Substitutions in a nanobody against a TRAM domain-containing protein

The target was a TRAM domain-containing protein from Methylogaea oryzae.

Target sequence: MAQLTERPEMGTRIRVIAAGKYQGWTGYVAGPSYIPGEEAYVKVRVSKSAASGLQEIKVAWAAGLEKLEEAR

Starting nanobody, numbered sequentially rather than by an antibody scheme: QVQLQESGGGLVQAGGSLRLSCAASGSTSNILIMGWYRQAPGKEREFVATIFSGGRIYYADSVKGRFTISRDNAKNTVYLQMNSLKPEDTAVYYCAVKKRGPDSVVVLIEYWGQGTQVTVSS

A model of the two together, with the target as the first chain:
Amino acid sequence: MAQLTERPEMGTRIRVIAAGKYQGWTGYVAGPSYIPGEEAYVKVRVSKSAASGLQEIKVAWAAGLEKLEEAR
Amino acid sequence: QVQLQESGGGLVQAGGSLRLSCAASGSTSNILIMGWYRQAPGKEREFVATIFSGGRIYYADSVKGRFTISRDNAKNTVYLQMNSLKPEDTAVYYCAVKKRGPDSVVVLIEYWGQGTQVTVSS
């Protein structure tokens, strides 16, 4: 796994590391386009397990996400 | 839960003005961002203007100098004064409130209004 040092690109696979409801959930960066003032956040689609549906949340990427190894 | 009530949209001639209002109610603590976004047919929703809890304001380049965002903190209401309107401003305008999650300051929870149509005729 790799620590994020820059805003992740769309499609980057990630795990939520922020404490709370979504901790440990995995998914991918889903956008959005650059929005002034919101550079610290990215939209992700994540799920608790492969069997559960994806939820869309915004997360501070530097503190809240880690990059997963390439997986398809 | 945050409920948003939008008003002020309508049909206006180019060069005219409209003022949009959005009142937030319910669980309004920990609001970080209030603002306006718009979506024209066949296009992605785009950022228009936002105001942060600390007072910082941002505008899209396409509206700078024509639109002014303001907030009434006592009423949890955000306004968008739209002057010198152009046909290109025609869109559904959405109010949004974005607040920190109850469990973690790094998660941002978004609430969206139903949208109000703004149509600018030439």

All structures and effects on binding below are a prediction model's estimates, presumably sensible but never measured.

Variant 1. With leucine in place of the nanobody's Tyr58, in CDR2, the predicted effect was neutral. The tyrosine had rested against the target's Pro36 and Gly37, a loop surface suited to a flat ring. The variant could not be placed reliably, so whether leucine covered the same patch was unclear. The starting design remained the incumbent.

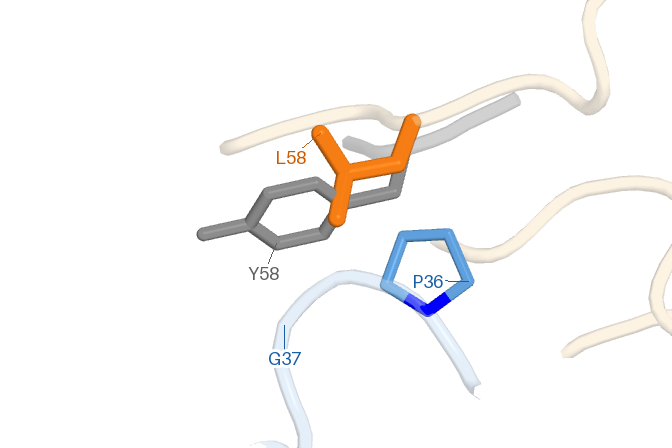
Leucine in place of Tyr58 near the target's Pro36 and Gly37, with the old side chain gray, the new one orange and target residues blue. Only one of the repeated predictions is pictured each time, with dashes for its possible hydrogen bonds; only those that persist from model to model count as bonds in the text.

Variant 2. Valine in place of Leu108, in CDR3, had a negative predicted effect and was dropped. Leucine had lain against the target's Tyr41 and Lys58, forming a backbone-to-backbone hydrogen bond with the latter. No dependable pose emerged, but valine is shorter and branches closer to the main chain, so it may have fitted that surface less well.

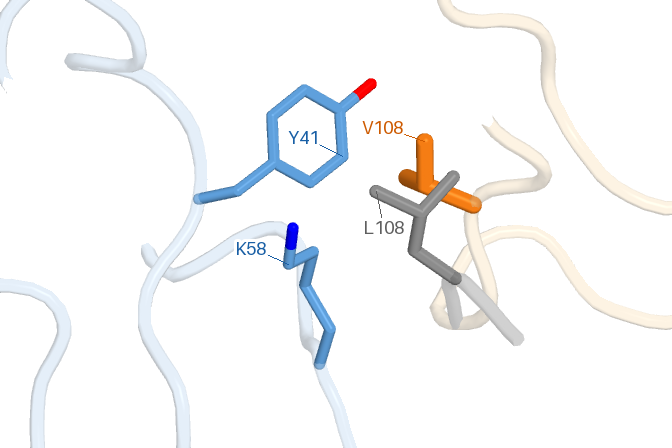
Valine in place of Leu108, with the target's Tyr41 and Lys58.

Variant 3. For valine in place of Ser104, in CDR3, the predicted effect was negative, and the incumbent stood. Serine had only grazed the target's Ala18 and Ala19, and the variant's position was uncertain. So faint a contact explained little, although this part of the loop may prefer a small or polar residue.

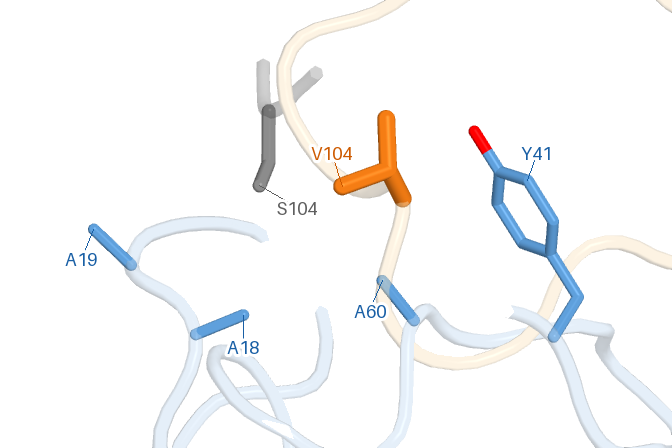
Valine in place of Ser104, overlaid on the earlier pose beside the target's Ala18, Ala19, Tyr41 and Ala60.

Variant 4. Isoleucine in place of Val107, in CDR3, produced a positive predicted effect. Valine had scarcely reached the target's Lys58 and Val59, whereas isoleucine packed against its Ala18 and Val59. The extra carbon probably filled out a hydrophobic contact while preserving the branched shape that suits an extended backbone. This variant became the incumbent.

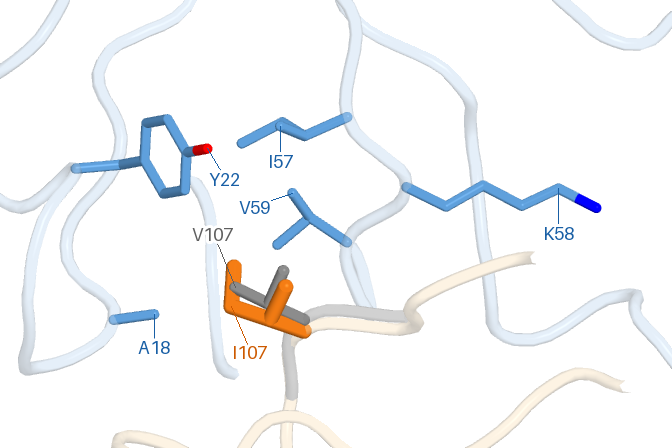
Isoleucine in place of Val107, among the target's Ala18, Tyr22, Ile57, Lys58 and Val59.

Variant 5. The predicted effect of isoleucine in place of Lys98, in CDR3, was strongly negative. Lysine had packed against the target's Glu38 and formed a salt bridge with it, despite lying near the like-charged target Lys58. The variant had no trustworthy pose. A purely hydrocarbon side chain plausibly left those charged neighbours without a polar partner, and it was rejected.

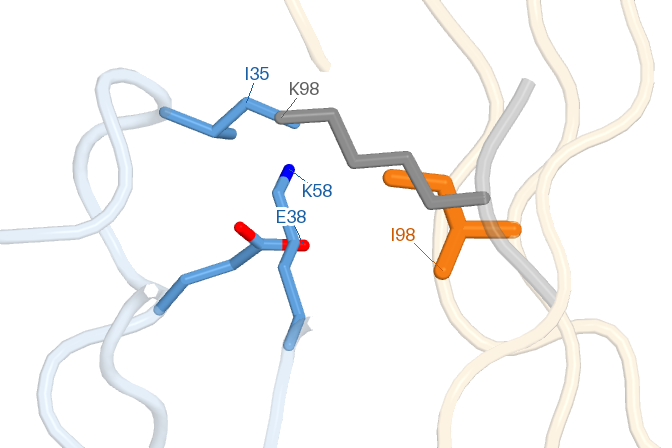
Isoleucine in place of Lys98, with the target's Ile35, Glu38 and Lys58.

Variant 6. Isoleucine in place of Leu32 and valine in place of Ile33, both in CDR1, came with serine in place of Asp103 in CDR3; the predicted effect was negative. The original residues had touched the target's Tyr41, Glu38 and Gly20, respectively. Reshaping or shortening them may have loosened those contacts, but the pose was unresolved and no single substitution could be blamed. None was kept.

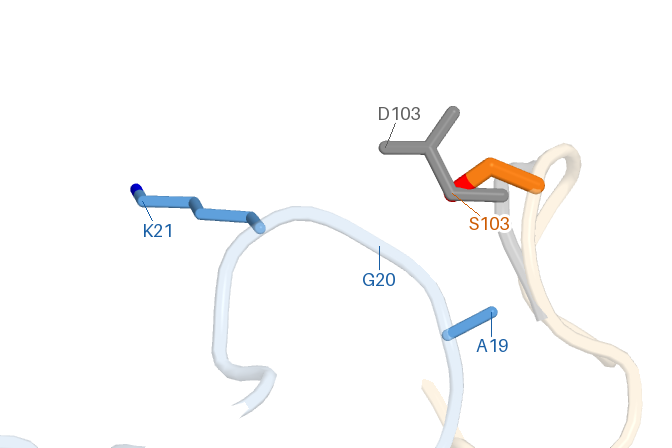
Serine in place of Asp103, near the target's Ala19, Gly20 and Lys21.

Variant 7. Asparagine in place of Val106, in CDR3, gave a positive predicted effect and a new incumbent. Both residues hydrogen-bonded backbone to backbone with the target's Ala60 and packed against Ala60 and Gly64. Asparagine exchanged contact with the target's Ala18 for Ala63, while the nanobody's Ser104 settled against target Ala18 and Ala19. The benefit may have come from better seating of the loop, since the amide showed no hydrogen bond of its own to the target.

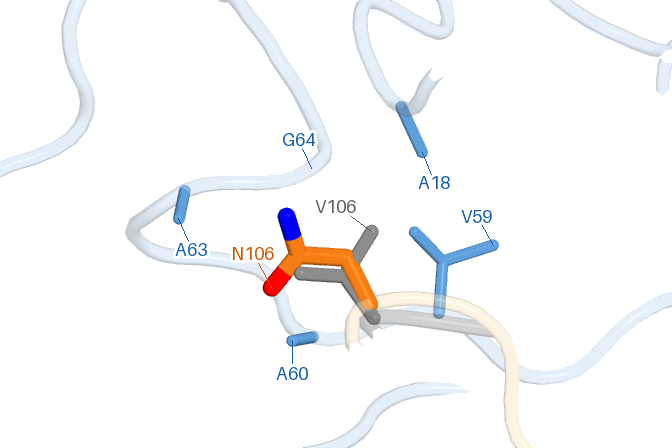
Asparagine in place of Val106, with the target's Ala18, Ala60, Ala63 and Gly64.

Variant 8. Tyrosine in place of Leu32, histidine in place of Lys98 and proline in place of Val105 together had a positive predicted effect. Leu32 and Val105 had only brushed the target's Tyr41. Now Tyr32 packed against and hydrogen-bonded to target Glu38, and the backbone of Pro105, in CDR3, hydrogen-bonded to Tyr41. His98 gave up the salt bridge to Glu38 but touched target Ile35 and hydrogen-bonded to target Lys58, presumably easing the earlier repulsion.

Elsewhere, the nanobody's Ile33, Phe52 and Arg56 gained contacts along the target's Ile35 to Glu38 loop, while its Tyr37, Phe47 and Tyr58 each lost one there. Credit could not be divided, and all three substitutions were carried forward.

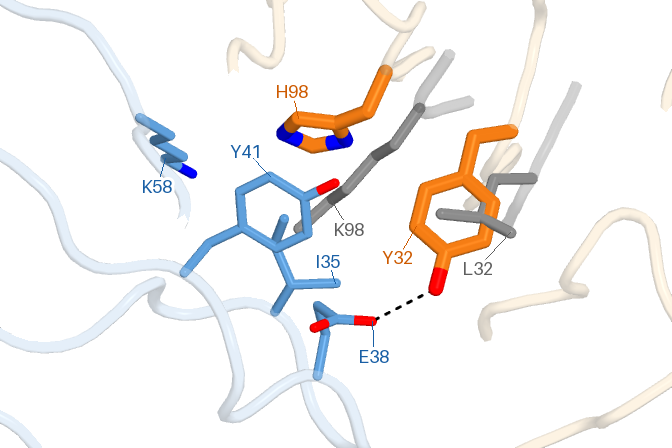
Histidine in place of Lys98 and tyrosine in place of Leu32, with the target's Ile35, Glu38, Tyr41 and Lys58.

Variant 9. Isoleucine in place of Arg100, in CDR3, was neutral in its predicted effect. Arginine had barely reached the target's Tyr41, and isoleucine made no lasting contact, suggesting a peripheral position. The nanobody's Tyr32 also stopped packing against target Glu38, at no evident cost. The incumbent was retained.

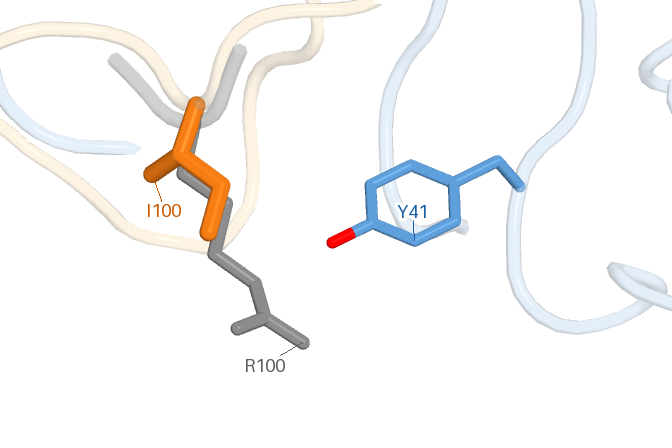
Isoleucine in place of Arg100, near the target's Tyr41.

Variant 10. For glutamate in place of Asn106 with proline in place of Ile107, the predicted effect was strongly negative. The original pair had covered the target's Ala18, Val59, Ala60, Ala63 and Gly64, and the variant could not be positioned with confidence. Glutamate may have brought charge against an uncharged surface, or proline may have distorted the backbone pairing with Ala60. Both were discarded.

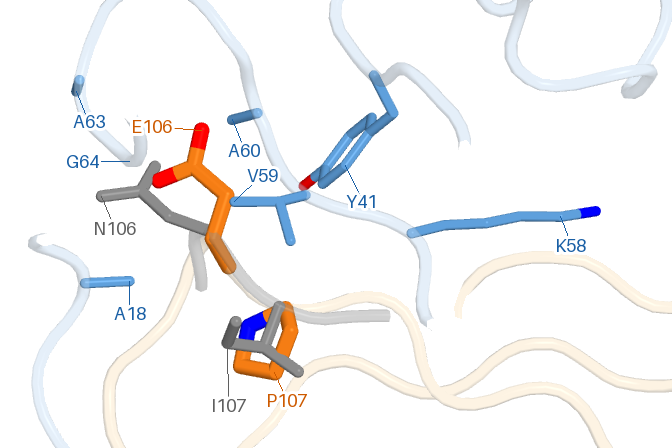
Glutamate in place of Asn106 and proline in place of Ile107, overlaid on the earlier pose near the target's Ala18, Val59, Ala60, Ala63 and Gly64.

Variant 11. Restoring valine in place of Asn106 had a negative predicted effect. The backbone bond to the target's Ala60 survived, but the side chain traded Ala63 and Gly64 for Ala18. The nanobody's Ser104 left target Ala19 and its Tyr32 no longer packed against Glu38, although its Ile107 gained target Tyr22 and Ile57. Asparagine, now favored in two backgrounds, stayed.

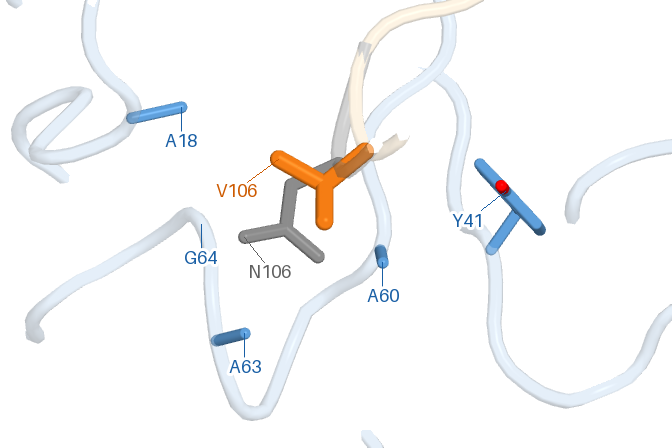
Valine in place of Asn106, with the target's Ala18, Ala60, Ala63 and Gly64.

Variant 12. Leucine in place of Phe52, in CDR2, plus phenylalanine in place of Ser104 yielded a strongly negative predicted effect. Phe52 had lain against the target's Gly37 and Glu38, and Ser104 against Ala19; neither replacement held a stable contact. The nanobody shifted, picking up contacts elsewhere but losing the hydrogen bonds from its Tyr32 and Arg56. Either the missing ring at 52 or the added bulk at 104 could have unseated it. The incumbent stood.

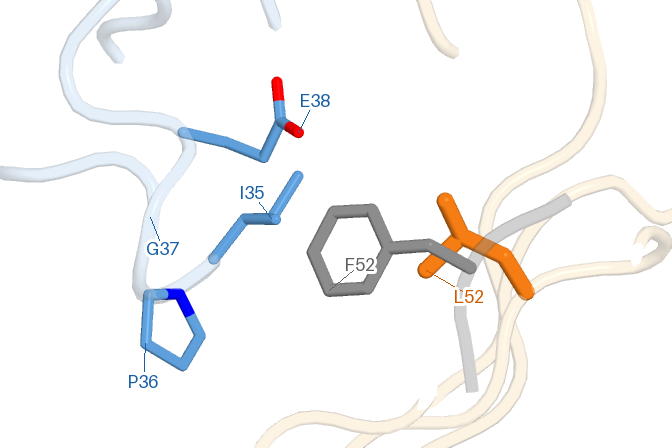
Leucine in place of Phe52, beside the target's Ile35, Pro36, Gly37 and Glu38.

Variant 13. The predicted effect was strongly negative for aspartate in place of Tyr32, asparagine in place of Arg56 (CDR2) and serine in place of Leu108. Asp32 and Asn56 lost their predecessors' hydrogen bonds to the target's Glu38 and Gly37 backbone, respectively, and aspartate may have been repelled by Glu38. Ser108 still touched target Tyr41 and paired with the Lys58 backbone, though it offered less hydrophobic surface. The causes were inseparable, and nothing was kept.

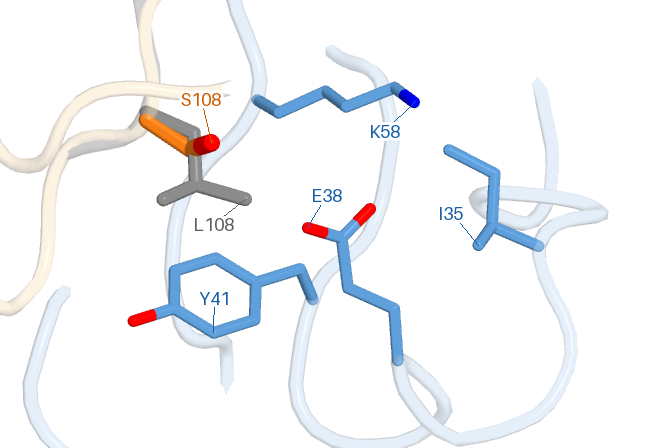
Serine in place of Leu108, with the target's Ile35, Glu38, Tyr41 and Lys58.

Variant 14. Lysine in place of His98, threonine in place of Pro105 and glycine in place of Asn106 had a strongly negative predicted effect. Lysine regained its salt bridge to the target's Glu38, along with its unfavorable closeness to target Lys58, while the nanobody's Tyr32 lost Glu38. Thr105 and Gly106 kept the backbone bonds to target Tyr41 and Ala60, but glycine lost the packing on Ala60, Ala63 and Gly64. A floppier loop may also have contributed. The set was rejected.

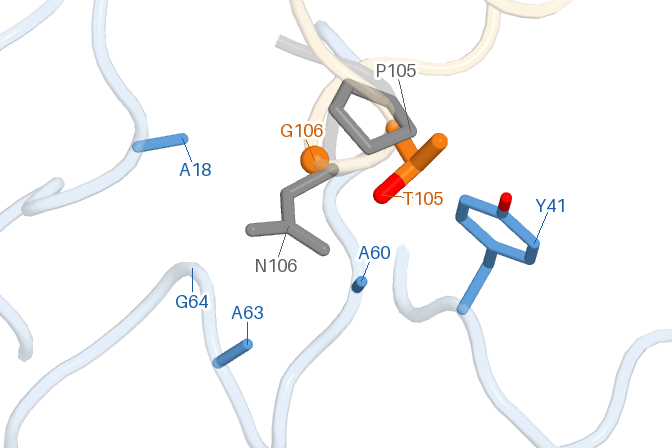
Glycine in place of Asn106 and threonine in place of Pro105, with the target's Tyr41, Ala60, Ala63 and Gly64.

Variant 15. With tyrosine in place of Phe52 and aspartate in place of Glu110, in CDR3, the predicted effect was positive. Tyrosine lost contact with the target's Gly37 but stayed against Glu38 and added a hydrogen bond to it. The shorter aspartate preserved the salt bridge to target Lys58 and also packed against it. The nanobody's Ile107 gained target Tyr22, while its Arg56 and His98 lost their hydrogen bonds. Either substitution may have supplied the benefit, and both entered the incumbent.

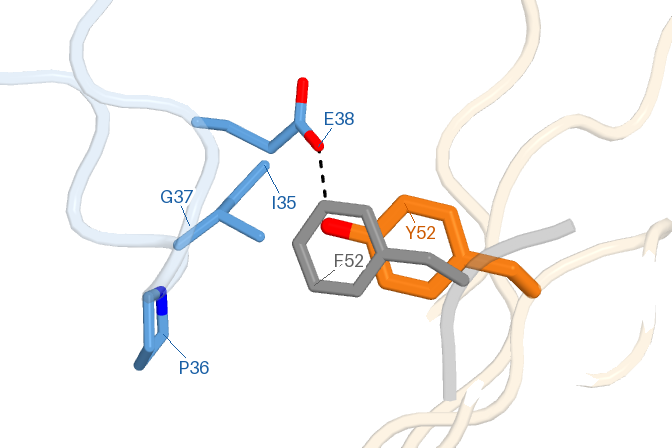
Tyrosine in place of Phe52, beside the target's Ile35, Pro36, Gly37 and Glu38.

Variant 16. Proline in place of Leu108 was strongly negative in its predicted effect and was not adopted. Leucine had packed against the target's Tyr41 and paired with the Lys58 backbone. No reliable pose was found, but proline lacks a backbone NH and fits poorly in paired strands, so it probably disrupted that pairing.

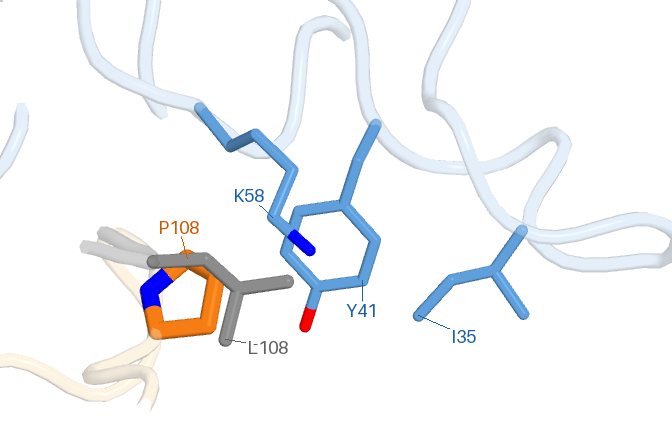
Proline in place of Leu108, with the target's Ile35, Tyr41 and Lys58.

Variant 17. Aspartate in place of Tyr52, phenylalanine in place of Leu108 and tryptophan in place of Asp110 gave a strongly negative predicted effect. The pose was uncertain, leaving several possible causes. Aspartate put a negative charge where tyrosine had bonded to the target's Glu38, phenylalanine may have crowded target Tyr41, and tryptophan could not form the salt bridge to target Lys58. The incumbent stood.

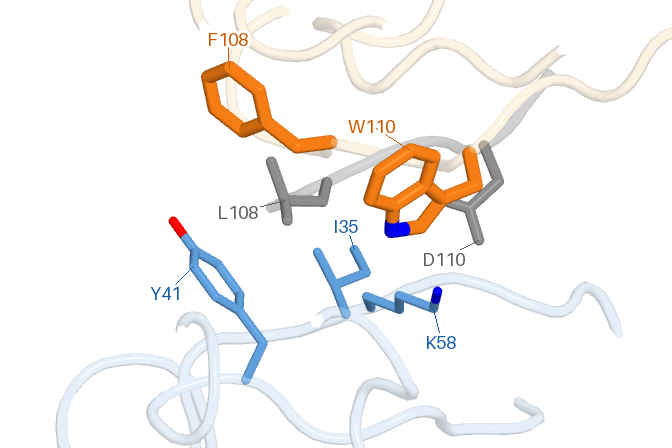
Phenylalanine in place of Leu108 and tryptophan in place of Asp110, overlaid on the earlier pose with the target's Ile35, Tyr41 and Lys58.

The best design overall was variant 15, which carried Tyr32, Tyr52, His98, Pro105, Asn106, Ile107 and Asp110. Its predicted binding was far better than that of the starting nanobody, and its interface was modelled with confidence.

Final sequence: QVQLQESGGGLVQAGGSLRLSCAASGSTSNIYIMGWYRQAPGKEREFVATIYSGGRIYYADSVKGRFTISRDNAKNTVYLQMNSLKPEDTAVYYCAVHKRGPDSPNILIDYWGQGTQVTVSS

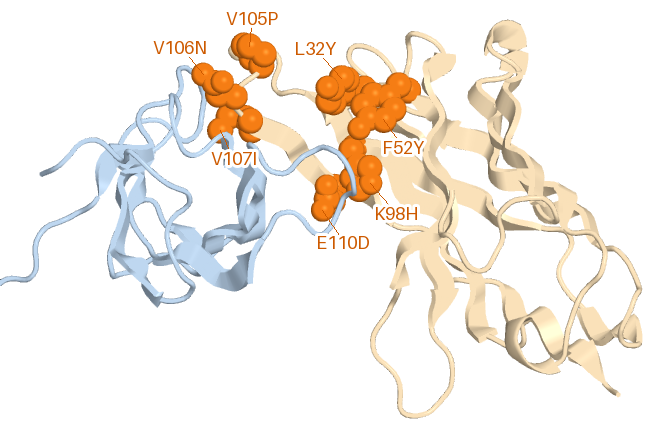
The final complex, with the target pale blue, the nanobody pale orange and side chains that differ from the start as orange spheres.

The predictions favored a CDR3 lying along the target's strand, with backbone bonds from nanobody positions 106 and 108 to target Ala60 and Lys58, and from 105 to target Tyr41. Single substitutions supported asparagine at 106, hydrophobic isoleucine at 107 against target Ala18, Tyr22 and Val59, leucine at 108 and small serine at 104. Around the target's charges, the favored arrangement had tyrosines at 32 and 52 bonding to Glu38, aspartate at 110 paired with Lys58, and histidine at 98 against Ile35, although these arrived only in combinations.

The predictions argued against proline at 108, valine at 104 or 108, and isoleucine at 98. Less certainly, since these were tried only in groups, they disfavored acids facing the target's Glu38, glutamate or glycine at 106, proline at 107, and bulky aromatics at 104, 108 or 110.